Student: The target is the ATP synthase epsilon chain from Alphaproteobacteria, possibly one domain of it. Every structure and every verdict on binding here is a computer prediction, with no experiment behind it.
Target sequence: MSDLIKINIVTPLELLKSKETKMSVLPGSEGDLGVMSRHTPLMTLLNRGVIKLFDENNSLSDKIAVDGGVADISEEGITVLSERAEIIGSNSSNKQILEEKINDLNLKLKKPEIAEDKTLKDELEFLNFVLEKSN
Starting nanobody, numbered sequentially along the chain: EVQLVESGGGLVQAGGSLRLSCVASGITLSNRALAWYRQPPGNERDWVATIYEKISLYADSVKGRFTVSRDNAKNTLYLQMNSLEPEDTATYYCWDPQNKIWGQGTLVTVSS
The first candidate carries L57P/W95L. What do those two residues do beforehand?

Tutor: Leu57, in CDR2, packs on the target's Leu81 and Ser82. Trp95, in CDR3, packs on the target's Leu13, and its side chain hydrogen-bonds to the backbone of the target's Pro12 and Leu13. With both mutations, computed binding goes down sharply, so the starting design remains the working design. The model no longer settles on a reliable placement, so there are no new contacts to read. Leucine is greasy but cannot make tryptophan's hydrogen bonds, which may contribute; the pair doesn't show which mutation matters more.

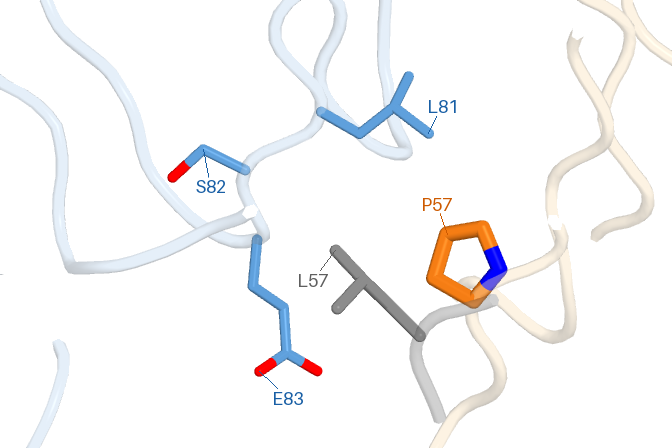
Close-up of L57P with the target's Leu81, Ser82 and Glu83; the old side chain is gray, the new one orange and the target's residues blue. Dashes in these pictures mark polar contacts in a single prediction; the text goes by what most predictions agree on, which may be fewer bonds.

Student: Next is I55K, a single mutation in CDR2. What does the isoleucine touch?

Tutor: Ile55 packs on the target's Met43 and Val70, two greasy side chains. Lysine here is predicted to weaken binding severely, and the working design stays unchanged. Again the predicted complex is too uncertain to give contacts for Lys55. A likely reason is polarity: a charged side chain is a poor replacement for a greasy one between Met43 and Val70.

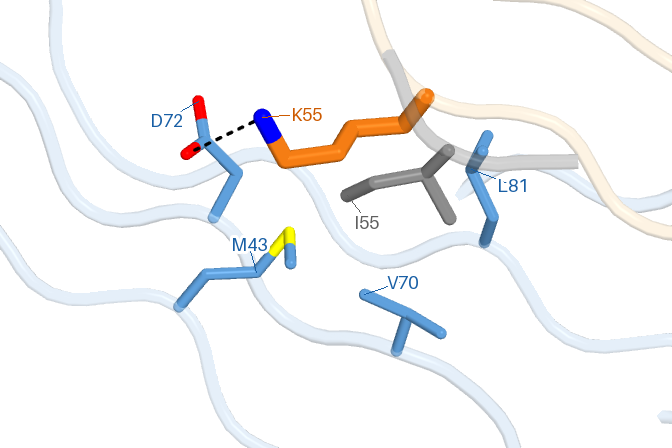
Close-up of I55K with the target's Met43, Val70, Asp72 and Leu81.

Student: Back to position 57, with L57F alone. Both side chains are hydrophobic, so is the swap a mild one?

Tutor: It looks mild on paper. Leu57 packs on the target's Leu81 and Ser82, and phenylalanine could in principle do something similar. Yet the mutation is expected to hurt binding badly, and it is not kept. No dependable position emerges for Phe57. Since greasiness is preserved, the larger, flatter ring is the more plausible culprit, though the contacts themselves can't confirm it.

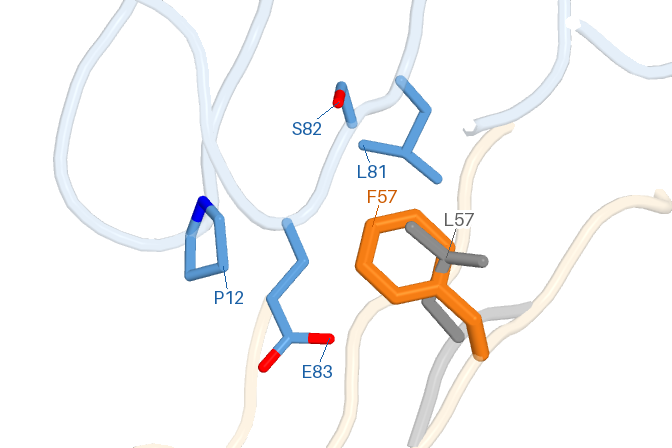
Close-up of L57F, laid onto the earlier design's pose, with the target's Pro12, Leu81, Ser82 and Glu83.

Student: The following candidate is Y52F/L57V. One mutation removes a hydroxyl and the other trims a side chain.

Tutor: Tyr52, in CDR2, packs on the target's Asp72 and Thr79 and also hydrogen-bonds to Thr79. Leu57 has its usual place on Leu81 and Ser82. Together the mutations are predicted to be strongly harmful, so neither is carried forward. The model gives no trustworthy contacts for either new residue. Phenylalanine cannot replace tyrosine's side-chain hydrogen bond, which may be part of the loss, but the valine changes at the same time and the two effects can't be separated.

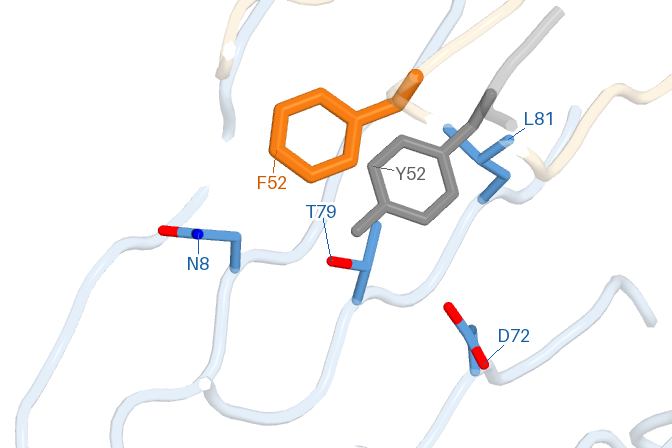
Close-up of Y52F with the target's Asn8, Asp72, Thr79 and Leu81.

Student: Now E53K, also in CDR2. This one reverses a charge.

Tutor: Glu53 has no steady contact with the target. Replacing it with lysine is predicted to strengthen binding, and E53K joins the working design. Lys53 now packs on the target's Met43 and Asp72 and forms a salt bridge with Asp72. The probable reason is simple charge matching: a positive side chain suits a spot near an acidic target residue, where a negative one does not.

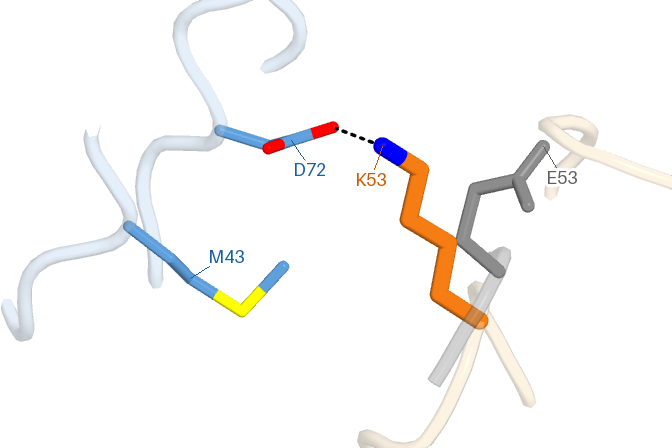
Close-up of E53K with the target's Met43 and Asp72.

Student: Does the same thinking apply to N31R in CDR1?

Tutor: The setting is similar, because Asn31 hydrogen-bonds to the target's Glu76, another acidic residue. This time the mutation is predicted to be harmless: computed binding hardly moves, and the working design keeps its asparagine. Arg31 does pack on Glu76 and form a salt bridge with it. Perhaps the gain is small because a polar contact to Glu76 already exists, so one favorable interaction merely replaces another.

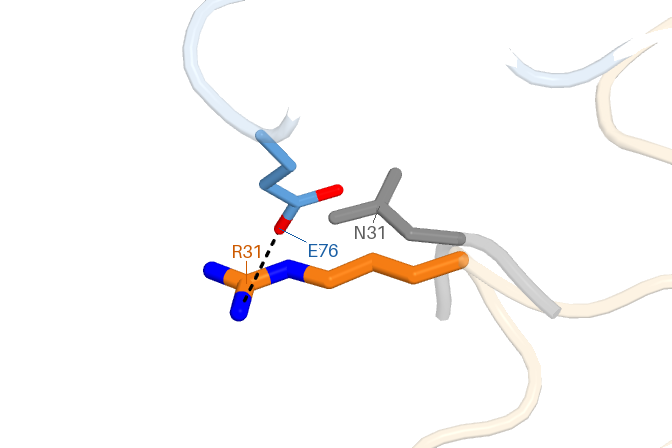
Close-up of N31R with the target's Glu76.

Student: Then P97K, in CDR3. What is the proline's role?

Tutor: Pro97 packs on the target's Val10 and Glu14, and its backbone hydrogen-bonds to the backbone of the target's Leu15. Computed binding falls steeply with lysine, and the proline stays. There is no reliable placement for Lys97. An acidic neighbor, Glu14, might seem to welcome a positive charge, so charge is an unlikely explanation; the longer side chain may simply not fit.

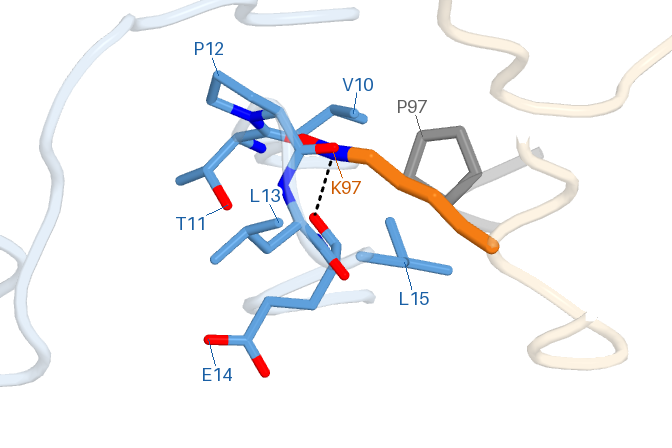
Close-up of P97K with the target's Val10, Thr11, Pro12, Leu13, Glu14 and Leu15.

Student: The next candidate, L57N/W95V, returns to the two positions from the first one.

Tutor: In the working design Leu57 packs on the target's Leu81, while Trp95 packs on Leu13 and bonds through its side chain to the backbone of Pro12 and Leu13. The double change is expected to hurt a great deal and is dropped. Asn57 only grazes the target's Glu83, and Val95 only grazes Pro12. Elsewhere, the binder's Tyr37 loses its hydrogen bond to the backbone of Pro12, and a few new packing contacts don't make up for it. Valine is smaller than tryptophan and has no side-chain hydrogen bond to offer, a likely part of the problem, though the asparagine may share the blame.

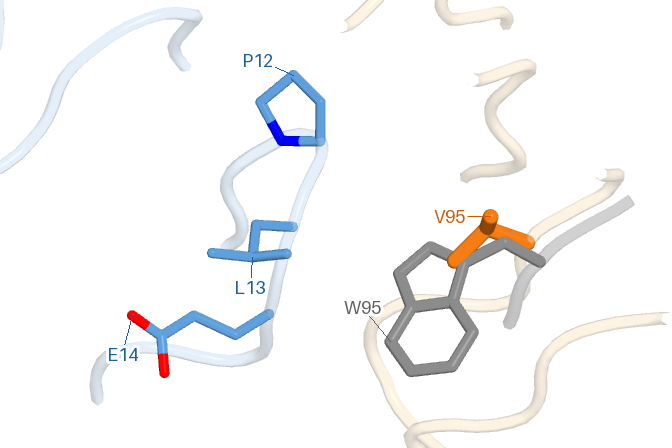
Close-up of W95V with the target's Pro12, Leu13 and Glu14.

Student: What about Y52L on its own?

Tutor: Tyr52 now hydrogen-bonds to the target's Asp72 and packs on Asp72 and Thr79. Leucine in its place is predicted to weaken binding, a plain loss rather than a collapse, and the tyrosine is retained. Leu52 packs on the target's Val10 and Thr79, but it cannot form the hydrogen bond to Asp72. That missing polar contact probably matters. The binder's Tyr37 also loses its contacts with Pro12 and Leu13, so the effect reaches beyond position 52.

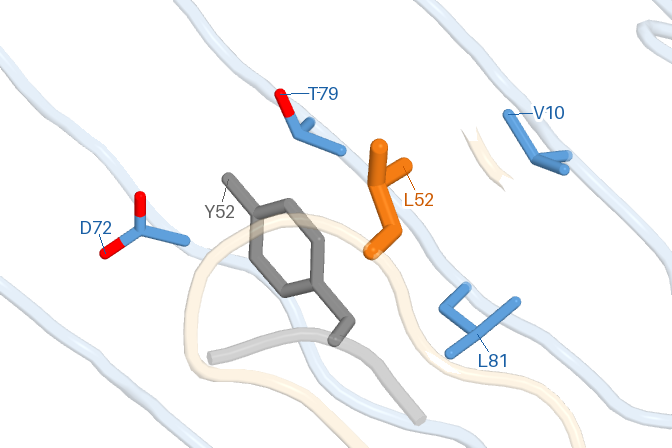
Close-up of Y52L with the target's Val10, Asp72, Thr79 and Leu81.

Student: Y52N/P97M comes next, so position 52 gets a polar residue this time.

Tutor: The tyrosine has the contacts just described, and Pro97 still packs on Val10 and Glu14 with its backbone bonded to Leu15. The pair is predicted to be very harmful, and the working design is unchanged. Neither new side chain has a position worth interpreting. Asparagine is polar but much smaller than tyrosine and lacks its ring, while methionine is longer than proline. Either could be at fault.

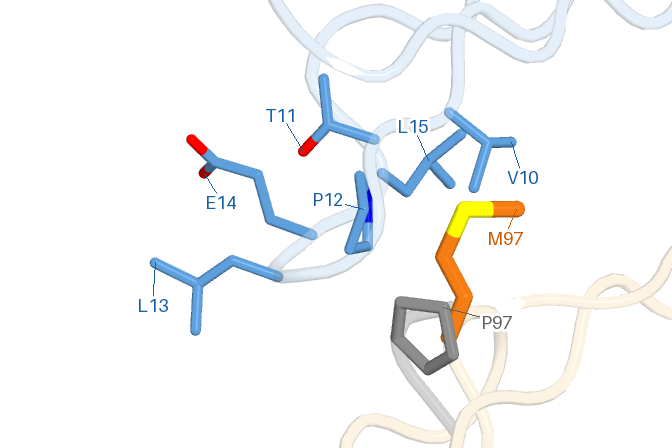
Close-up of P97M, laid onto the earlier design's pose, with the target's Val10, Thr11, Pro12, Leu13, Glu14 and Leu15.

Student: And I55A/L57N, which shrinks one CDR2 residue and makes another polar?

Tutor: Ile55 packs on the target's Met43 and Val70, and Leu57 on Leu81. A large drop in computed binding follows, so both original residues stay. The binder shifts on the target, leaving Ala55 and Asn57 both against Leu81. Tyr52 loses its hydrogen bond to Asp72, and Tyr37 loses those to the backbone of Pro12 and Leu13. The lost polar contacts fit the drop, but the pair can't say which mutation causes the shift.

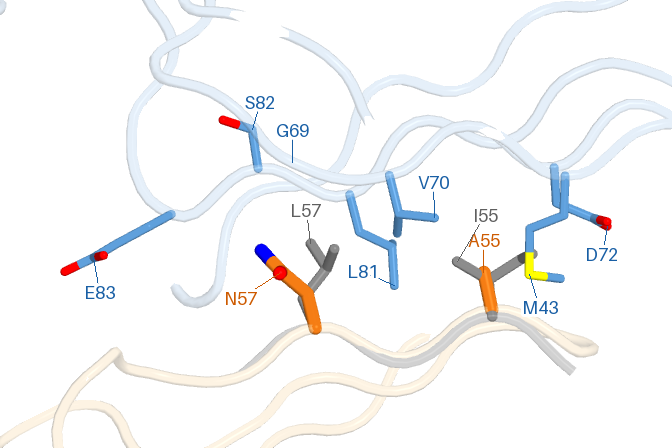
Close-up of I55A/L57N, with the old binder laid onto the new pose and the target's Met43, Gly69, Val70, Asp72, Leu81, Ser82 and Glu83.

Student: A33K/Y52R introduces two positive charges. What is at position 33?

Tutor: Ala33, in CDR1, lightly brushes the target's Val10 and Leu81. Tyr52 holds its hydrogen bond to Asp72 and packs there and on Thr79. The combination is predicted to damage binding heavily, and it goes no further. Neither new residue can be placed with confidence. A long, charged lysine seems ill suited to a spot beside Val10 and Leu81, but the arginine arrives with it, so this remains a guess.

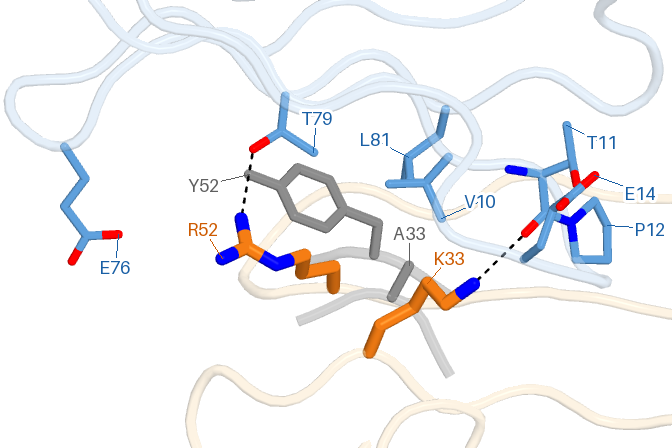
Close-up of A33K/Y52R with the target's Val10, Thr11, Pro12, Glu14, Glu76, Thr79 and Leu81.

Student: K53R/P97M alters the lysine gained earlier, but keeps its charge.

Tutor: Lys53 packs on the target's Met43 and Asp72 and has the salt bridge with Asp72. Pro97 sits against Val10 and Glu14. Computed binding goes down by a wide margin, and Lys53 and Pro97 both remain. The contacts of Arg53 and Met97 can't be read from so uncertain a model. Because arginine is also positive, loss of charge doesn't explain the result. The bulkier Met97 is a reasonable suspect, not a proven one.

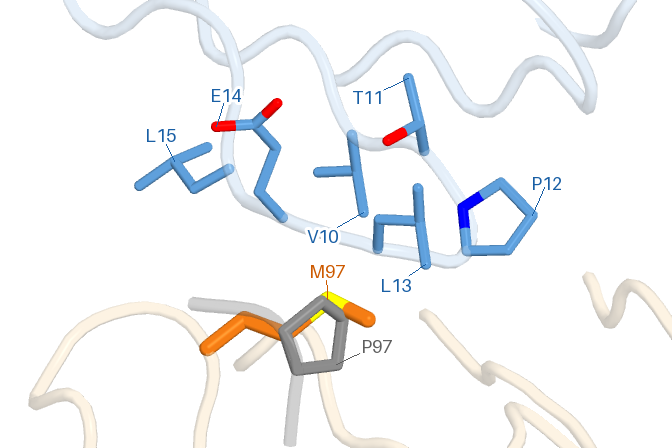
Close-up of P97M with the target's Val10, Thr11, Pro12, Leu13, Glu14 and Leu15.

Student: Now Y52P/P97R, which moves proline into CDR2 and out of CDR3.

Tutor: The contacts at stake are the same: Tyr52 with Asp72 and Thr79, Pro97 with Val10, Glu14 and the backbone of Leu15. This candidate is expected to bind far less well, and the working design stands. No usable picture of the new contacts results. Proline lacks the hydroxyl and ring of tyrosine, and arginine is much larger than proline; either change, or both, could account for the loss.

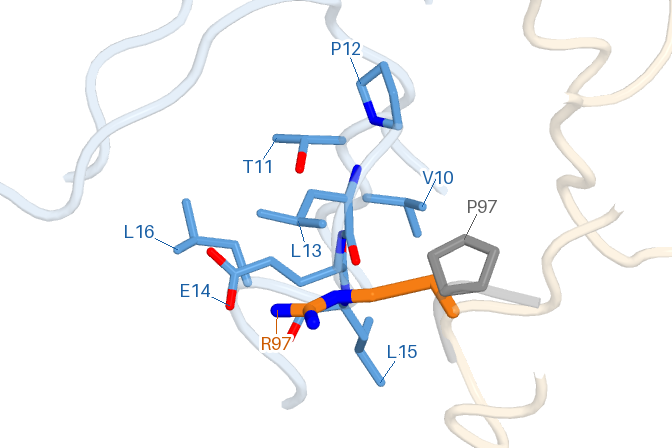
Close-up of P97R, laid onto the earlier design's pose, with the target's Val10, Thr11, Pro12, Leu13, Glu14, Leu15 and Leu16.

Student: P97A tries a small residue at that position, with nothing else altered.

Tutor: The proline it replaces has the same packing and backbone hydrogen bond as before. Alanine is predicted to be helpful, and P97A enters the working design. The binder shifts: Ala97 packs on the target's Leu13 and Glu14, Ala33 packs on Val10, Thr50 on Pro12, and Tyr52 on Asn8. Some hydrogen bonds disappear, including those from Tyr37 to the backbone of Pro12 and Leu13. The small side chain may let the loop settle closer to its neighbors, but the contacts are a trade and don't fully explain the gain.

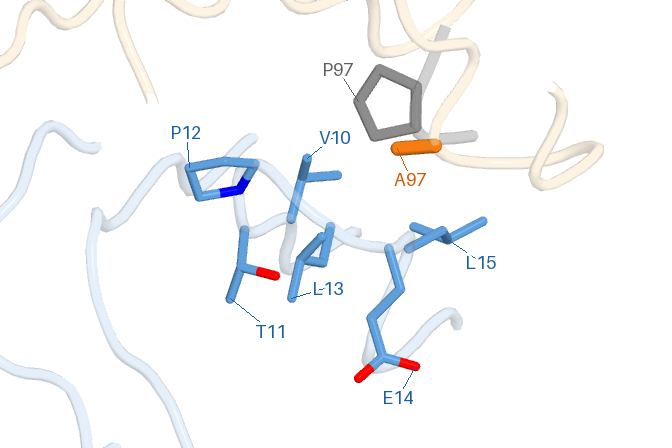
Close-up of P97A with the target's Val10, Thr11, Pro12, Leu13, Glu14 and Leu15.

Student: With that in place, the next candidate is K54R/I55A. What do these two touch now?

Tutor: Lys54 packs on the target's Met43 and forms a salt bridge with Asp72. Ile55 packs on Val70, Asp72, Thr79 and Leu81. The pair is predicted to strengthen binding, so both mutations are adopted. Arg54 keeps the salt bridge, Ala55 packs only on Leu81, and Tyr52 gains a hydrogen bond to Asn8. Two salt bridges elsewhere are lost, Asp60 with Lys118 and Lys100 with Glu14, so the contacts don't account neatly for the gain. Keeping the positive charge near Asp72 probably helps, but neither mutation can claim the credit alone.

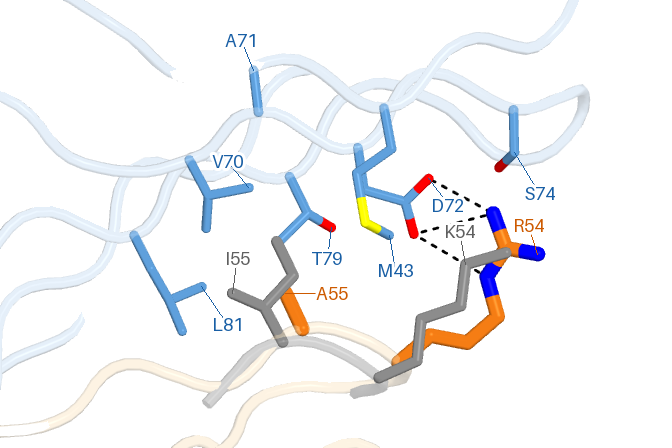
Close-up of K54R/I55A with the target's Met43, Val70, Ala71, Asp72, Ser74, Thr79 and Leu81.

Student: A55W/S56I then puts two bulkier, greasy residues in the same stretch.

Tutor: Ala55 packs on the target's Leu81, and Ser56 makes only slight contact with Val70 and Leu81. Computed binding plummets, and Ala55 and Ser56 are kept. The model finds no convincing arrangement for the new pair. Added bulk is the likeliest problem, although the two mutations can't be told apart.

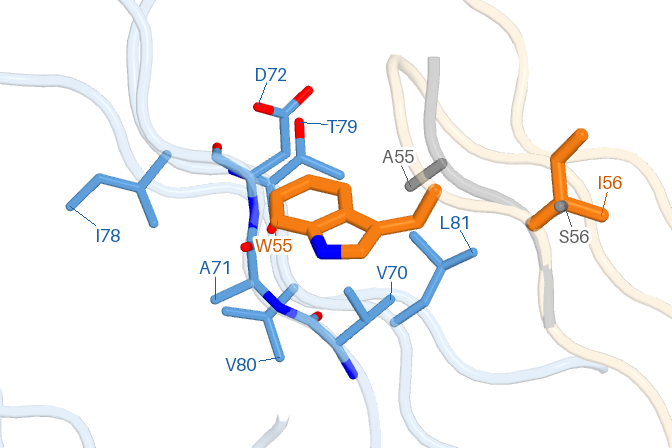
Close-up of A55W/S56I, laid onto the earlier design's pose, with the target's Val70, Ala71, Asp72, Ile78, Thr79, Val80 and Leu81.

Student: So which design is the overall best, and how does it compare with the start?

Tutor: It is the working design carrying E53K/K54R/I55A/P97A, and its predicted binding is far stronger than the starting design's.
Final sequence: EVQLVESGGGLVQAGGSLRLSCVASGITLSNRALAWYRQPPGNERDWVATIYKRASLYADSVKGRFTVSRDNAKNTLYLQMNSLEPEDTATYYCWDAQNKIWGQGTLVTVSS

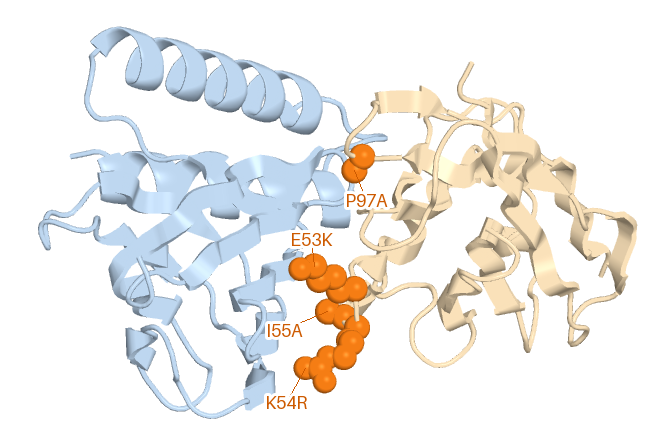
The whole final complex, with the target pale blue, the binder pale orange and the side chains that differ from the start shown as orange spheres.

Student: What does this target want from a binder?

Tutor: The predictions favor a tryptophan at 95, packed on the target's Leu13 and bonded to the backbone of Pro12 and Leu13; both replacements fail, though always alongside a change at 57. They favor leucine at 57, against Leu81, Ser82 and Glu83. Phenylalanine fails there alone, and proline, valine and asparagine fail in pairs.

At 52 they favor tyrosine, which offers both a ring and a hydrogen bond. Leucine alone is worse, and the other substitutes fail only in company. Position 97 appears to need something small: alanine helps, lysine alone hurts badly, and methionine and arginine appear only in losing pairs.

Near the target's Asp72, positive charge is favored. Lys53 helps when it arrives, although in the final model the salt bridge belongs to Arg54. At 55, lysine is harmful alone and tryptophan in a pair, while alanine succeeds beside Arg54 but not beside Asn57, so its value depends on its surroundings. At 31, a polar or positive residue facing Glu76 seems equally acceptable. Above all, the predictions advise against bulk at 97 and against giving up the contacts of Trp95, Leu57 and Tyr52.